The target was a Streptomyces protein containing a bifunctional DNA primase/polymerase N-terminal domain, with the sequence: MTISPRSTPGDRADRTAPSAGTVPRPRPAMDDTPDLRPGTDGDSPATGWLRPTGRVPAVLSAWGHGVLAEVPTGIAWDVVRVPSELGPDTVRRLRATRAPLGPVLTTPLGTDFVVAPGSADGWAVTGTSVLGRGTLVLLPPPETVEPRRVGSRGWLVAPDGRGTLTRAADLRDAYTEALSAAAAAQESAAVEPA

The starting minibinder, 83 residues long, was: QEEEEEEEELSPSEKREIFKRMEQLLSLYYQIEEDEDNEALRREFEIQYENLEAQYERLISNPDIRQMFRILMSKFVSVKRRR

Predicted complex (target, then binder):
């Protein structure tokens, strides 16, 4: 026997029967509306930046089922996470400089900026972190644009179909300006009235 | 008699800490997939997941935390099955 069962009786029967997804098979097409719409494959604007990860089919499947897609960082790009309260101002400052601006995602842990691979090497900016090799991120469908959210996630800047990625140096400059502006505003608000 | 007051709704900082632990668990699962024979990683995942699950009743009222539990429970079942 090639396989010795590791499992002896002792498996705990969870109260959750893992009933398979209720109806996993795709609905019959309403009509093969075959038409001349060739762009149904990984050519969509939302997936070009994901292609080097090798995860595009799984991403499209997850989004087709309305769920978050799991994608590794540190393969094709990295993520720099800034504090949530500074994300929008950081985006505004990046736009003002006309720097390349890649996808930006609001998450429960911060605002995630997708940055060019290798550009965050040596990143050491207060209040931020880099998500690289060994990390997964959860991506909502591309139409989940703020203020819409799925799983507390929404695109502040949706993928643009050209694979544009933010450069970490530009992000650092914009973020540190946003941080300085927020610190100045907090100092003014701390003045006691009366 | 014991209408335990549930004023203990999660504060913003508690919510961030919980989401951080859940994201760390998700990444740990990814690392297990990349190094399938690493029993120390599997053990760490199991311990951290079970510590989080012990708080399930307190955490589950938040719908986004609930969604993360569904994801992580699926991963936990997968890790246990691969023994």
């Amino acid at each position: 026997m090639t396989i010795s069962p590791r499992s002896t009786p002792g498996d705990r029967a969870d109260r959750t029967a893992p009933s398979a997804g209720t109806v996993p098979r795709p609905r019959p097409a309403m009509d093969d509306t075959p038409d001349l719409r060739p762009g149904t494959d990984g050519d969509s604007p939302a997936t070009g930046w994901l292609r080097p990860t090798g995860r595009v089919p799984a991403v499209l499947s997850a989004w087709g089922h309305g769920v978050l897609a799991e994608v590794p960082t540190g393969i094709a790009w990295d993520v720099v996470r800034v504090p949530s309260e500074l994300g929008p101002d950081t985006v505004r400052r990046l736009r003002a400089t006309r720097a390349p601006l890649g996808p930006v995602l609001t998450t429960p842990l911060g605002t995630d900026f997708v940055v060019a691979p290798g550009s965050a090497d040596g990143w050491a900016v207060t209040g931020t972190s880099v998500l690289g090799r060994g990390t997964l991120v959860l991506l909502p469908p591309p139409e989940t644009v703020e203020p819409r959210r799925v799983g507390s996630r929404g695109w502040l800047v949706a993928p643009d179909g050209r694979g544009t990625l933010t450069r970490a140096a530009d992000l650092r400059d914009a973020y540190t300006e946003a941080l300085s502006a927020a610190a100045a505003a907090q100092e003014s608000a701390a003045v006691e009235p009366a | 008699q014991e209408e335990e007051e549930e004023e203990e709704e999660l504060s913003p900082s508690e919510k961030r800490e919980i989401f951080k632990r859940m994201e760390q668990l998700l990444s740990l699962y990814y690392q297990i997939e990349e190094d399938e024979d690493n029993e120390a990683l599997r053990r760490e995942f199991e311990i951290q997941y079970e510590n989080l699950e012990a708080q399930y009743e307190r955490l589950i009222s938040n719908p986004d935390i609930r969604q993360m539990f569904r994801i992580l429970m699926s991963k936990f079942v997968s890790v246990k099955r691969r023994r």

The site comprised target strand residues E70, P72, R81, L136 and L138, helical R55, and loop residues G66–L68, P108, L109, G134, T135 and G151–R153. The binder met it with helices 1 and 3. All structures and binding outcomes here were computed, not measured. Each design altered the best binder so far, called the parent sequence.

## Position 26

The L26->V variant had lower predicted affinity than the parent sequence. In helix 1, leucine had packed against target L136 and L138, whereas the shorter valine reached only L136. The pose shifted, bringing binder Q67 against target V67 and parting binder Q31 from target G134.

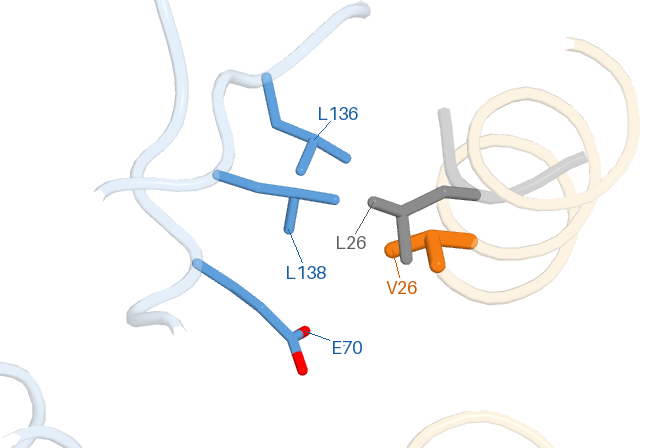
L26->V beside target E70, L136 and L138, with the old side chain gray, the new orange and the target blue. In every panel, a dashed line is a polar contact in that particular model; the description keeps to bonds found in a majority of the models.

## Positions 20, 26, 27 and 30

Relative to the parent sequence, K20->L + L26->M + S27->Y + Y30->F seemed in the model to strongly disfavor complex formation. Binder L20 still touched target L109, and M26 traded target L136 for E70. Binder F30, lacking tyrosine's hydroxyl, lost target P72 and G134. Backbone hydrogen bonds from binder 27 to target L136 and binder Q31 to target G134 also disappeared, suggesting a loosened polar anchorage.

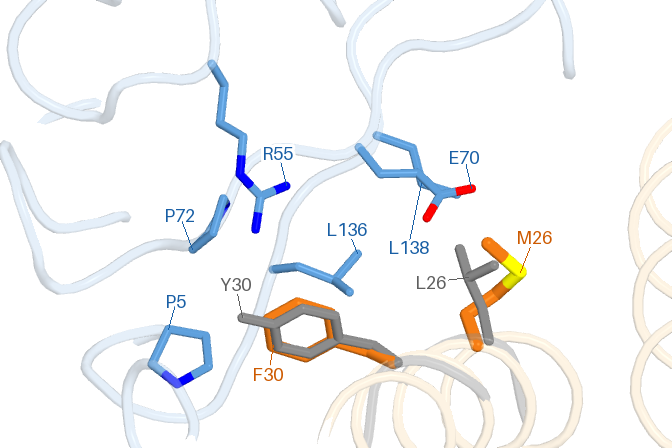
Y30->F and L26->M near target E70, P72, L136 and L138, with the old binder laid onto the new pose.

## Positions 27, 30, 63 and 75

In this model, S27->T + Y30->S + P63->K + K75->R appeared to leave the binder far worse at binding. Binder T27 only grazed the target, and the small S30 retained just target L136, while L26 and Q31 also lost contacts. In helix 3, R75 preserved the salt bridge to target E70 and position 63 remained unengaged, so the damage probably lay in helix 1.

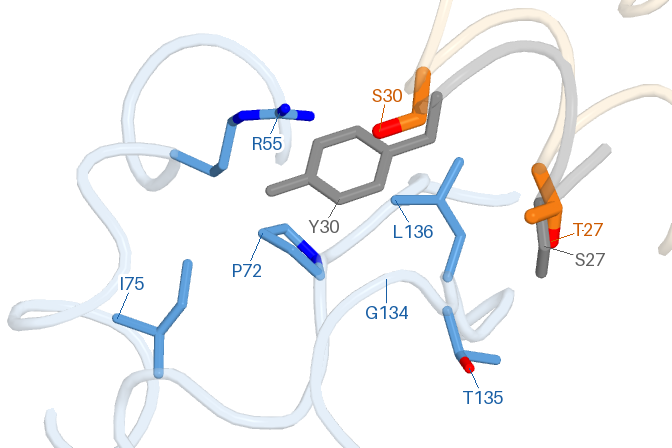
Y30->S and S27->T near target P72, G134, T135 and L136.

## Positions 16, 20, 26 and 27

In silico, R16->L + K20->F + L26->N + S27->G lowered affinity. Binder position 16 stayed peripheral, and F20 only brushed target L109. Polar N26 lost leucine's packing on target L136 and L138, while G27 gave up both the packing on target T135 and the hydrogen bond to L136. The thinner interface plausibly explained the decline.

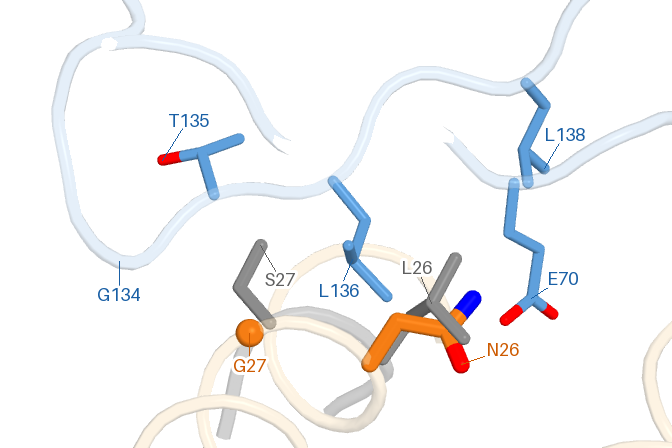
L26->N and S27->G near target T135, L136 and L138.

## Position 19

The F19->W variant showed increased predicted affinity and became the parent sequence. Tryptophan kept phenylalanine's packing on target P108 and L109 and also reached R153, although binder L26 lost target L136. The larger ring probably helped by spanning two target loops.

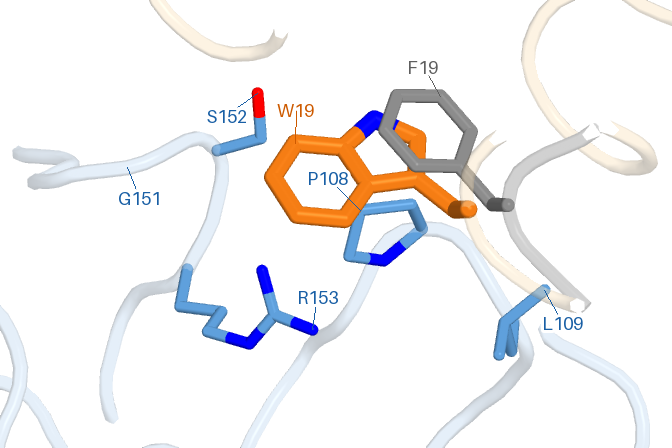
F19->W among target P108, L109 and R153.

## Positions 16, 23, 30 and 31

Against the new parent sequence, R16->K + E23->W + Y30->Q + Q31->E was predicted to strongly disfavor the complex. No reliable pose emerged. Binder E23 had formed salt bridges with target R81 and R153, which tryptophan could not supply, and the Y30 ring and Q31 amide facing target G134 were replaced simultaneously.

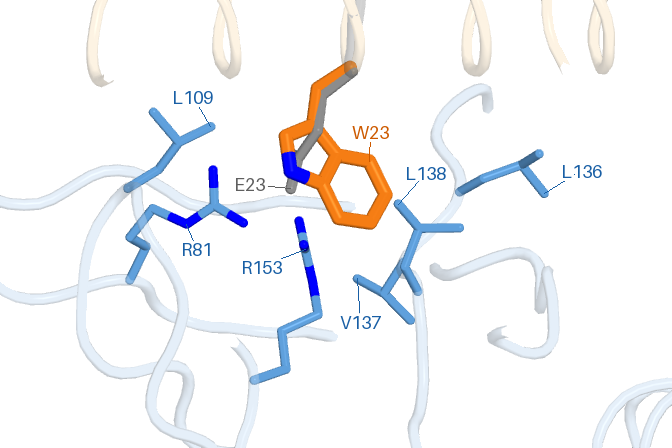
E23->W laid onto the earlier pose, near target R81, L109 and R153.

## Position 17

In this model, E17->S left binding about the same, and the parent sequence was retained. Neither residue steadily touched the target, although binder W19 lost its contact with target R153.

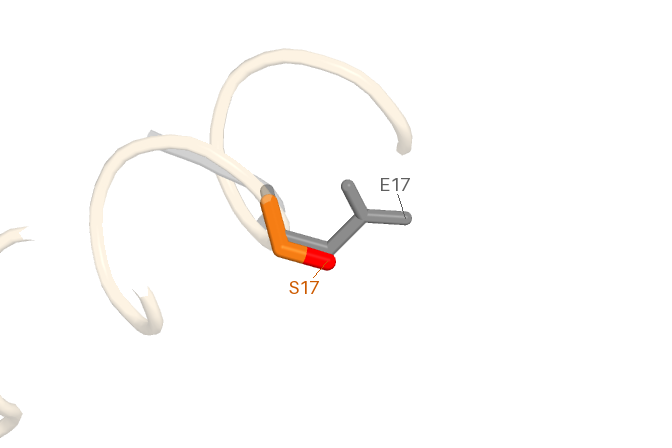
E17->S, with no target residue close enough to draw.

## Positions 23, 30, 31 and 64

In silico, E23->T + Y30->D + Q31->L + D64->S sharply lowered affinity. The binder could not be placed with confidence. The replacements removed the charge facing the target arginines, the ring on target P72, the amide bonded to target G134 and the aspartate bonded to target S152. Their separate costs could not be resolved.

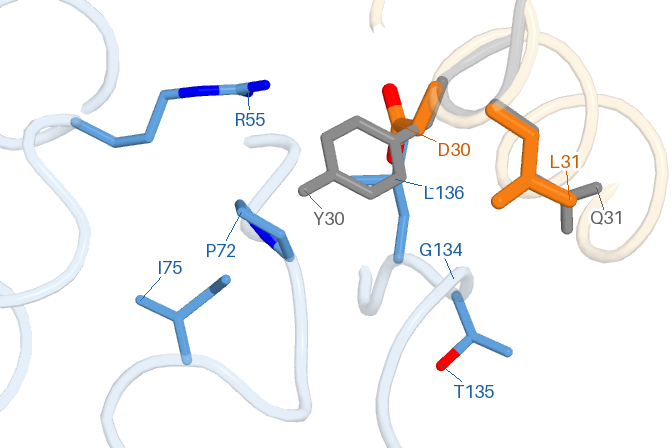
Y30->D and Q31->L laid onto the earlier pose, near target P72, G134 and L136.

## Positions 19, 23, 26 and 27

Predicted affinity fell greatly for W19->S + E23->W + L26->Q + S27->T. The pose was again uncertain. Serine could hardly cover target P108 and L109 as tryptophan had, and the binder also gave up the E23 charge and the leucine against target L138.

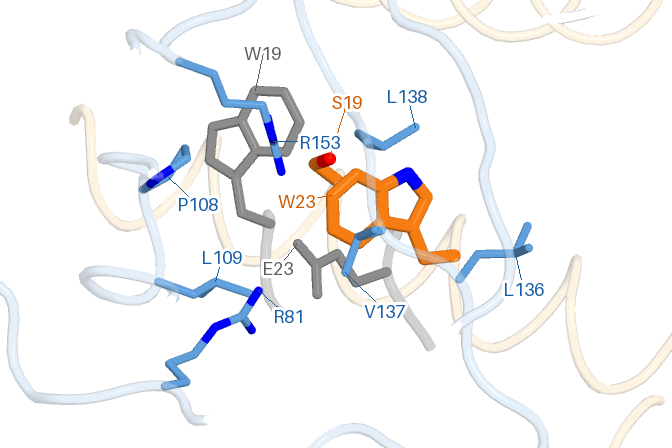
W19->S and E23->W laid onto the earlier pose, near target R81, P108, L109 and R153.

## Positions 20, 26, 27 and 42

Relative to the parent sequence, K20->E + L26->V + S27->T + R42->I was predicted to favor complex formation, and all four replacements were carried forward. Binder E20 kept target L109, V26 exchanged target L138 for E70 and L136, and T27 packed on target T135 without serine's hydrogen bond. I42, in helix 2, made no steady contact. Binder Q31 lost its packing on target G134, but W19 gained target G151 and S152.

That broader seating may have helped, as may removing positive charge near an arginine-bearing site, but no replacement could be credited individually. L26->V had fared worse alone, so its effect either depended on context or was outweighed.

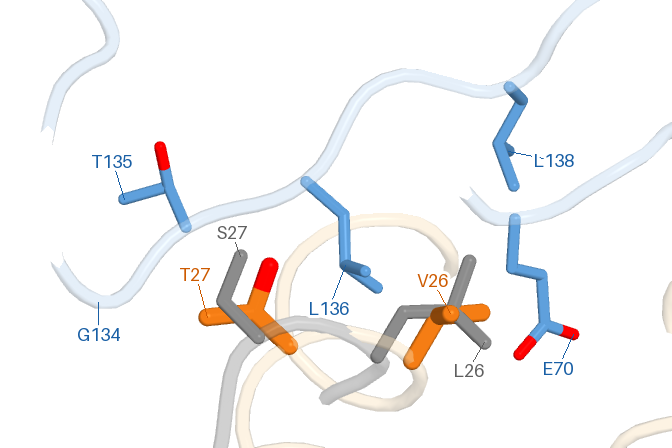
S27->T and L26->V near target E70, T135, L136 and L138.

## Positions 16, 23, 67 and 75

In this model, R16->Q + E23->L + Q67->D + K75->Q made binding far worse. The binder adopted a different pose in which none of the new residues steadily touched the target. Gone were the salt bridges from binder E23 to target R81 and R153 and from binder K75 to target E70, along with binder Q67's hydrogen bond to the target G66 backbone. These pairings had probably helped orient the helices.

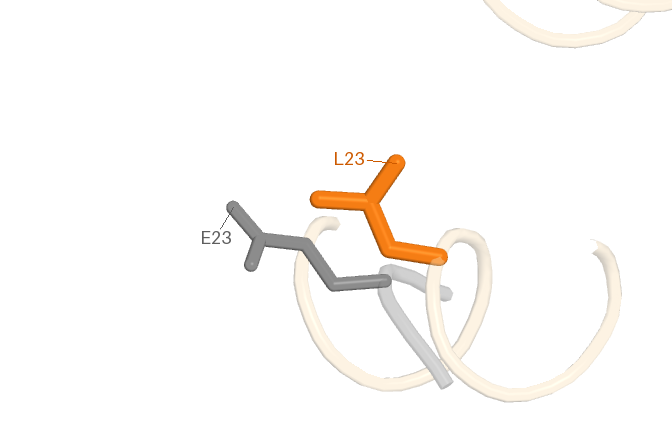
E23->L, with the old binder laid onto the new pose and no target residue close enough to draw.

## Positions 16, 23, 27 and 67

In silico, R16->V + E23->F + T27->K + Q67->R greatly reduced affinity. No dependable pose was found. Phenylalanine could not pair with the target arginines as glutamate had, and long cations replaced the residues meeting target T135 and G66, possibly adding repulsion.

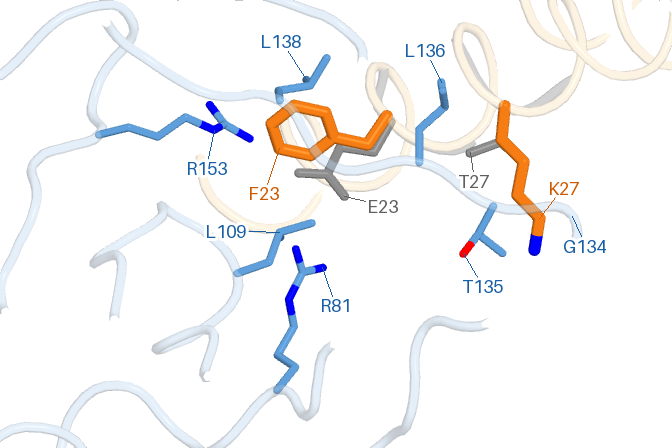
E23->F and T27->K laid onto the earlier pose, near target R81, T135 and R153.

## Position 21

The R21->K variant roughly matched the parent sequence in predicted affinity and was not adopted. It conserved the charge at a helix 1 position lacking steady target contact.

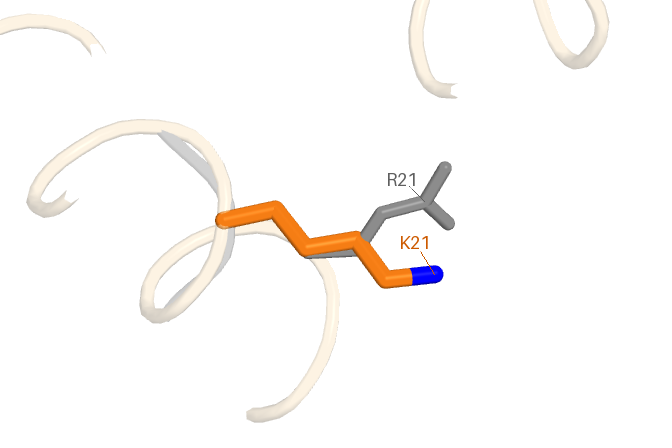
R21->K, with no target residue within drawing range.

## Position 76

Relative to the parent sequence, F76->Y seemed to leave modelled complex formation essentially unaffected, and it was not kept. Neither ring engaged the target from helix 3. Binder R16 gained packing and a backbone hydrogen bond at target L109, without evident benefit.

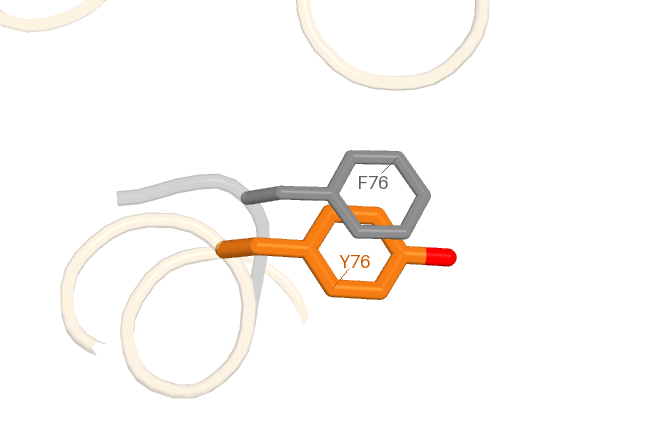
F76->Y, with no target residue near enough to show.

## Positions 16, 19, 67 and 71

In this model, R16->Q + W19->Y + Q67->E + I71->R left the binder far worse at binding. Binder Y19 kept target P108 and L109 and hydrogen-bonded to S152, but covered less of the G151–R153 loop. Binder E67 lost the bond to target G66, while R71 still packed on target V67 and Q16 stayed peripheral. The pose shifted, costing binder Y30 and D64 some packing, so the harm probably spread across both helices.

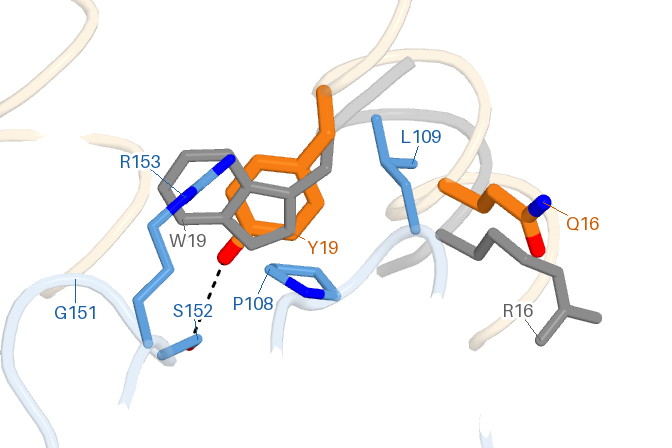
W19->Y and R16->Q near target P108, L109 and G151–R153.

The best design overall carried F19->W + K20->E + L26->V + S27->T + R42->I. It had a confidently modelled interface and was predicted to bind far better than the starting binder. Its sequence was: QEEEEEEEELSPSEKREIWERMEQLVTLYYQIEEDEDNEALIREFEIQYENLEAQYERLISNPDIRQMFRILMSKFVSVKRRR

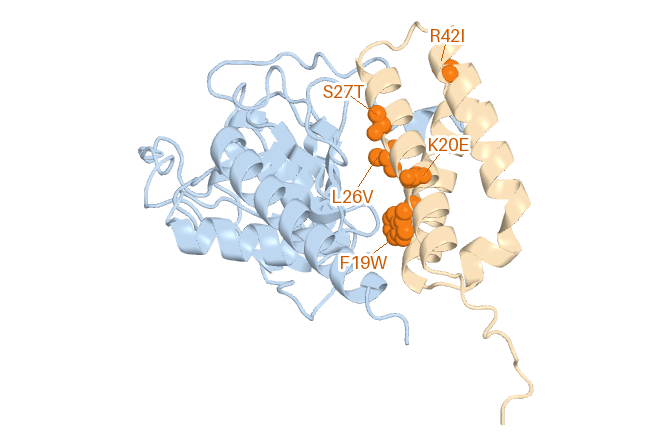
The final complex, with the target pale blue, the binder pale orange and side chains differing from the start as orange spheres.

The predictions favored a large aromatic at binder position 19, where tryptophan bridged target P108–L109 and G151–R153 and gave the only gain traceable to one replacement. They also favored glutamate at 23, opposite target R81 and R153, and tyrosine at 30, against target P72, G134 and L136. Every design replacing either fared far worse, though neither was changed alone.

Between them, the best design placed compact side chains at 26 and 27 against target L136 and T135, although the preference here appeared to depend on context. Binder Q31, D64 and Q67 supplied hydrogen bonds to the target loops, I71 packed on target V67, and a cation at 75 paired with target E70. Single replacements at 17, 21 and 76 made little difference. The predictions argued against neutralizing position 23, shrinking the rings at 19 and 30, or stripping several polar anchors at once.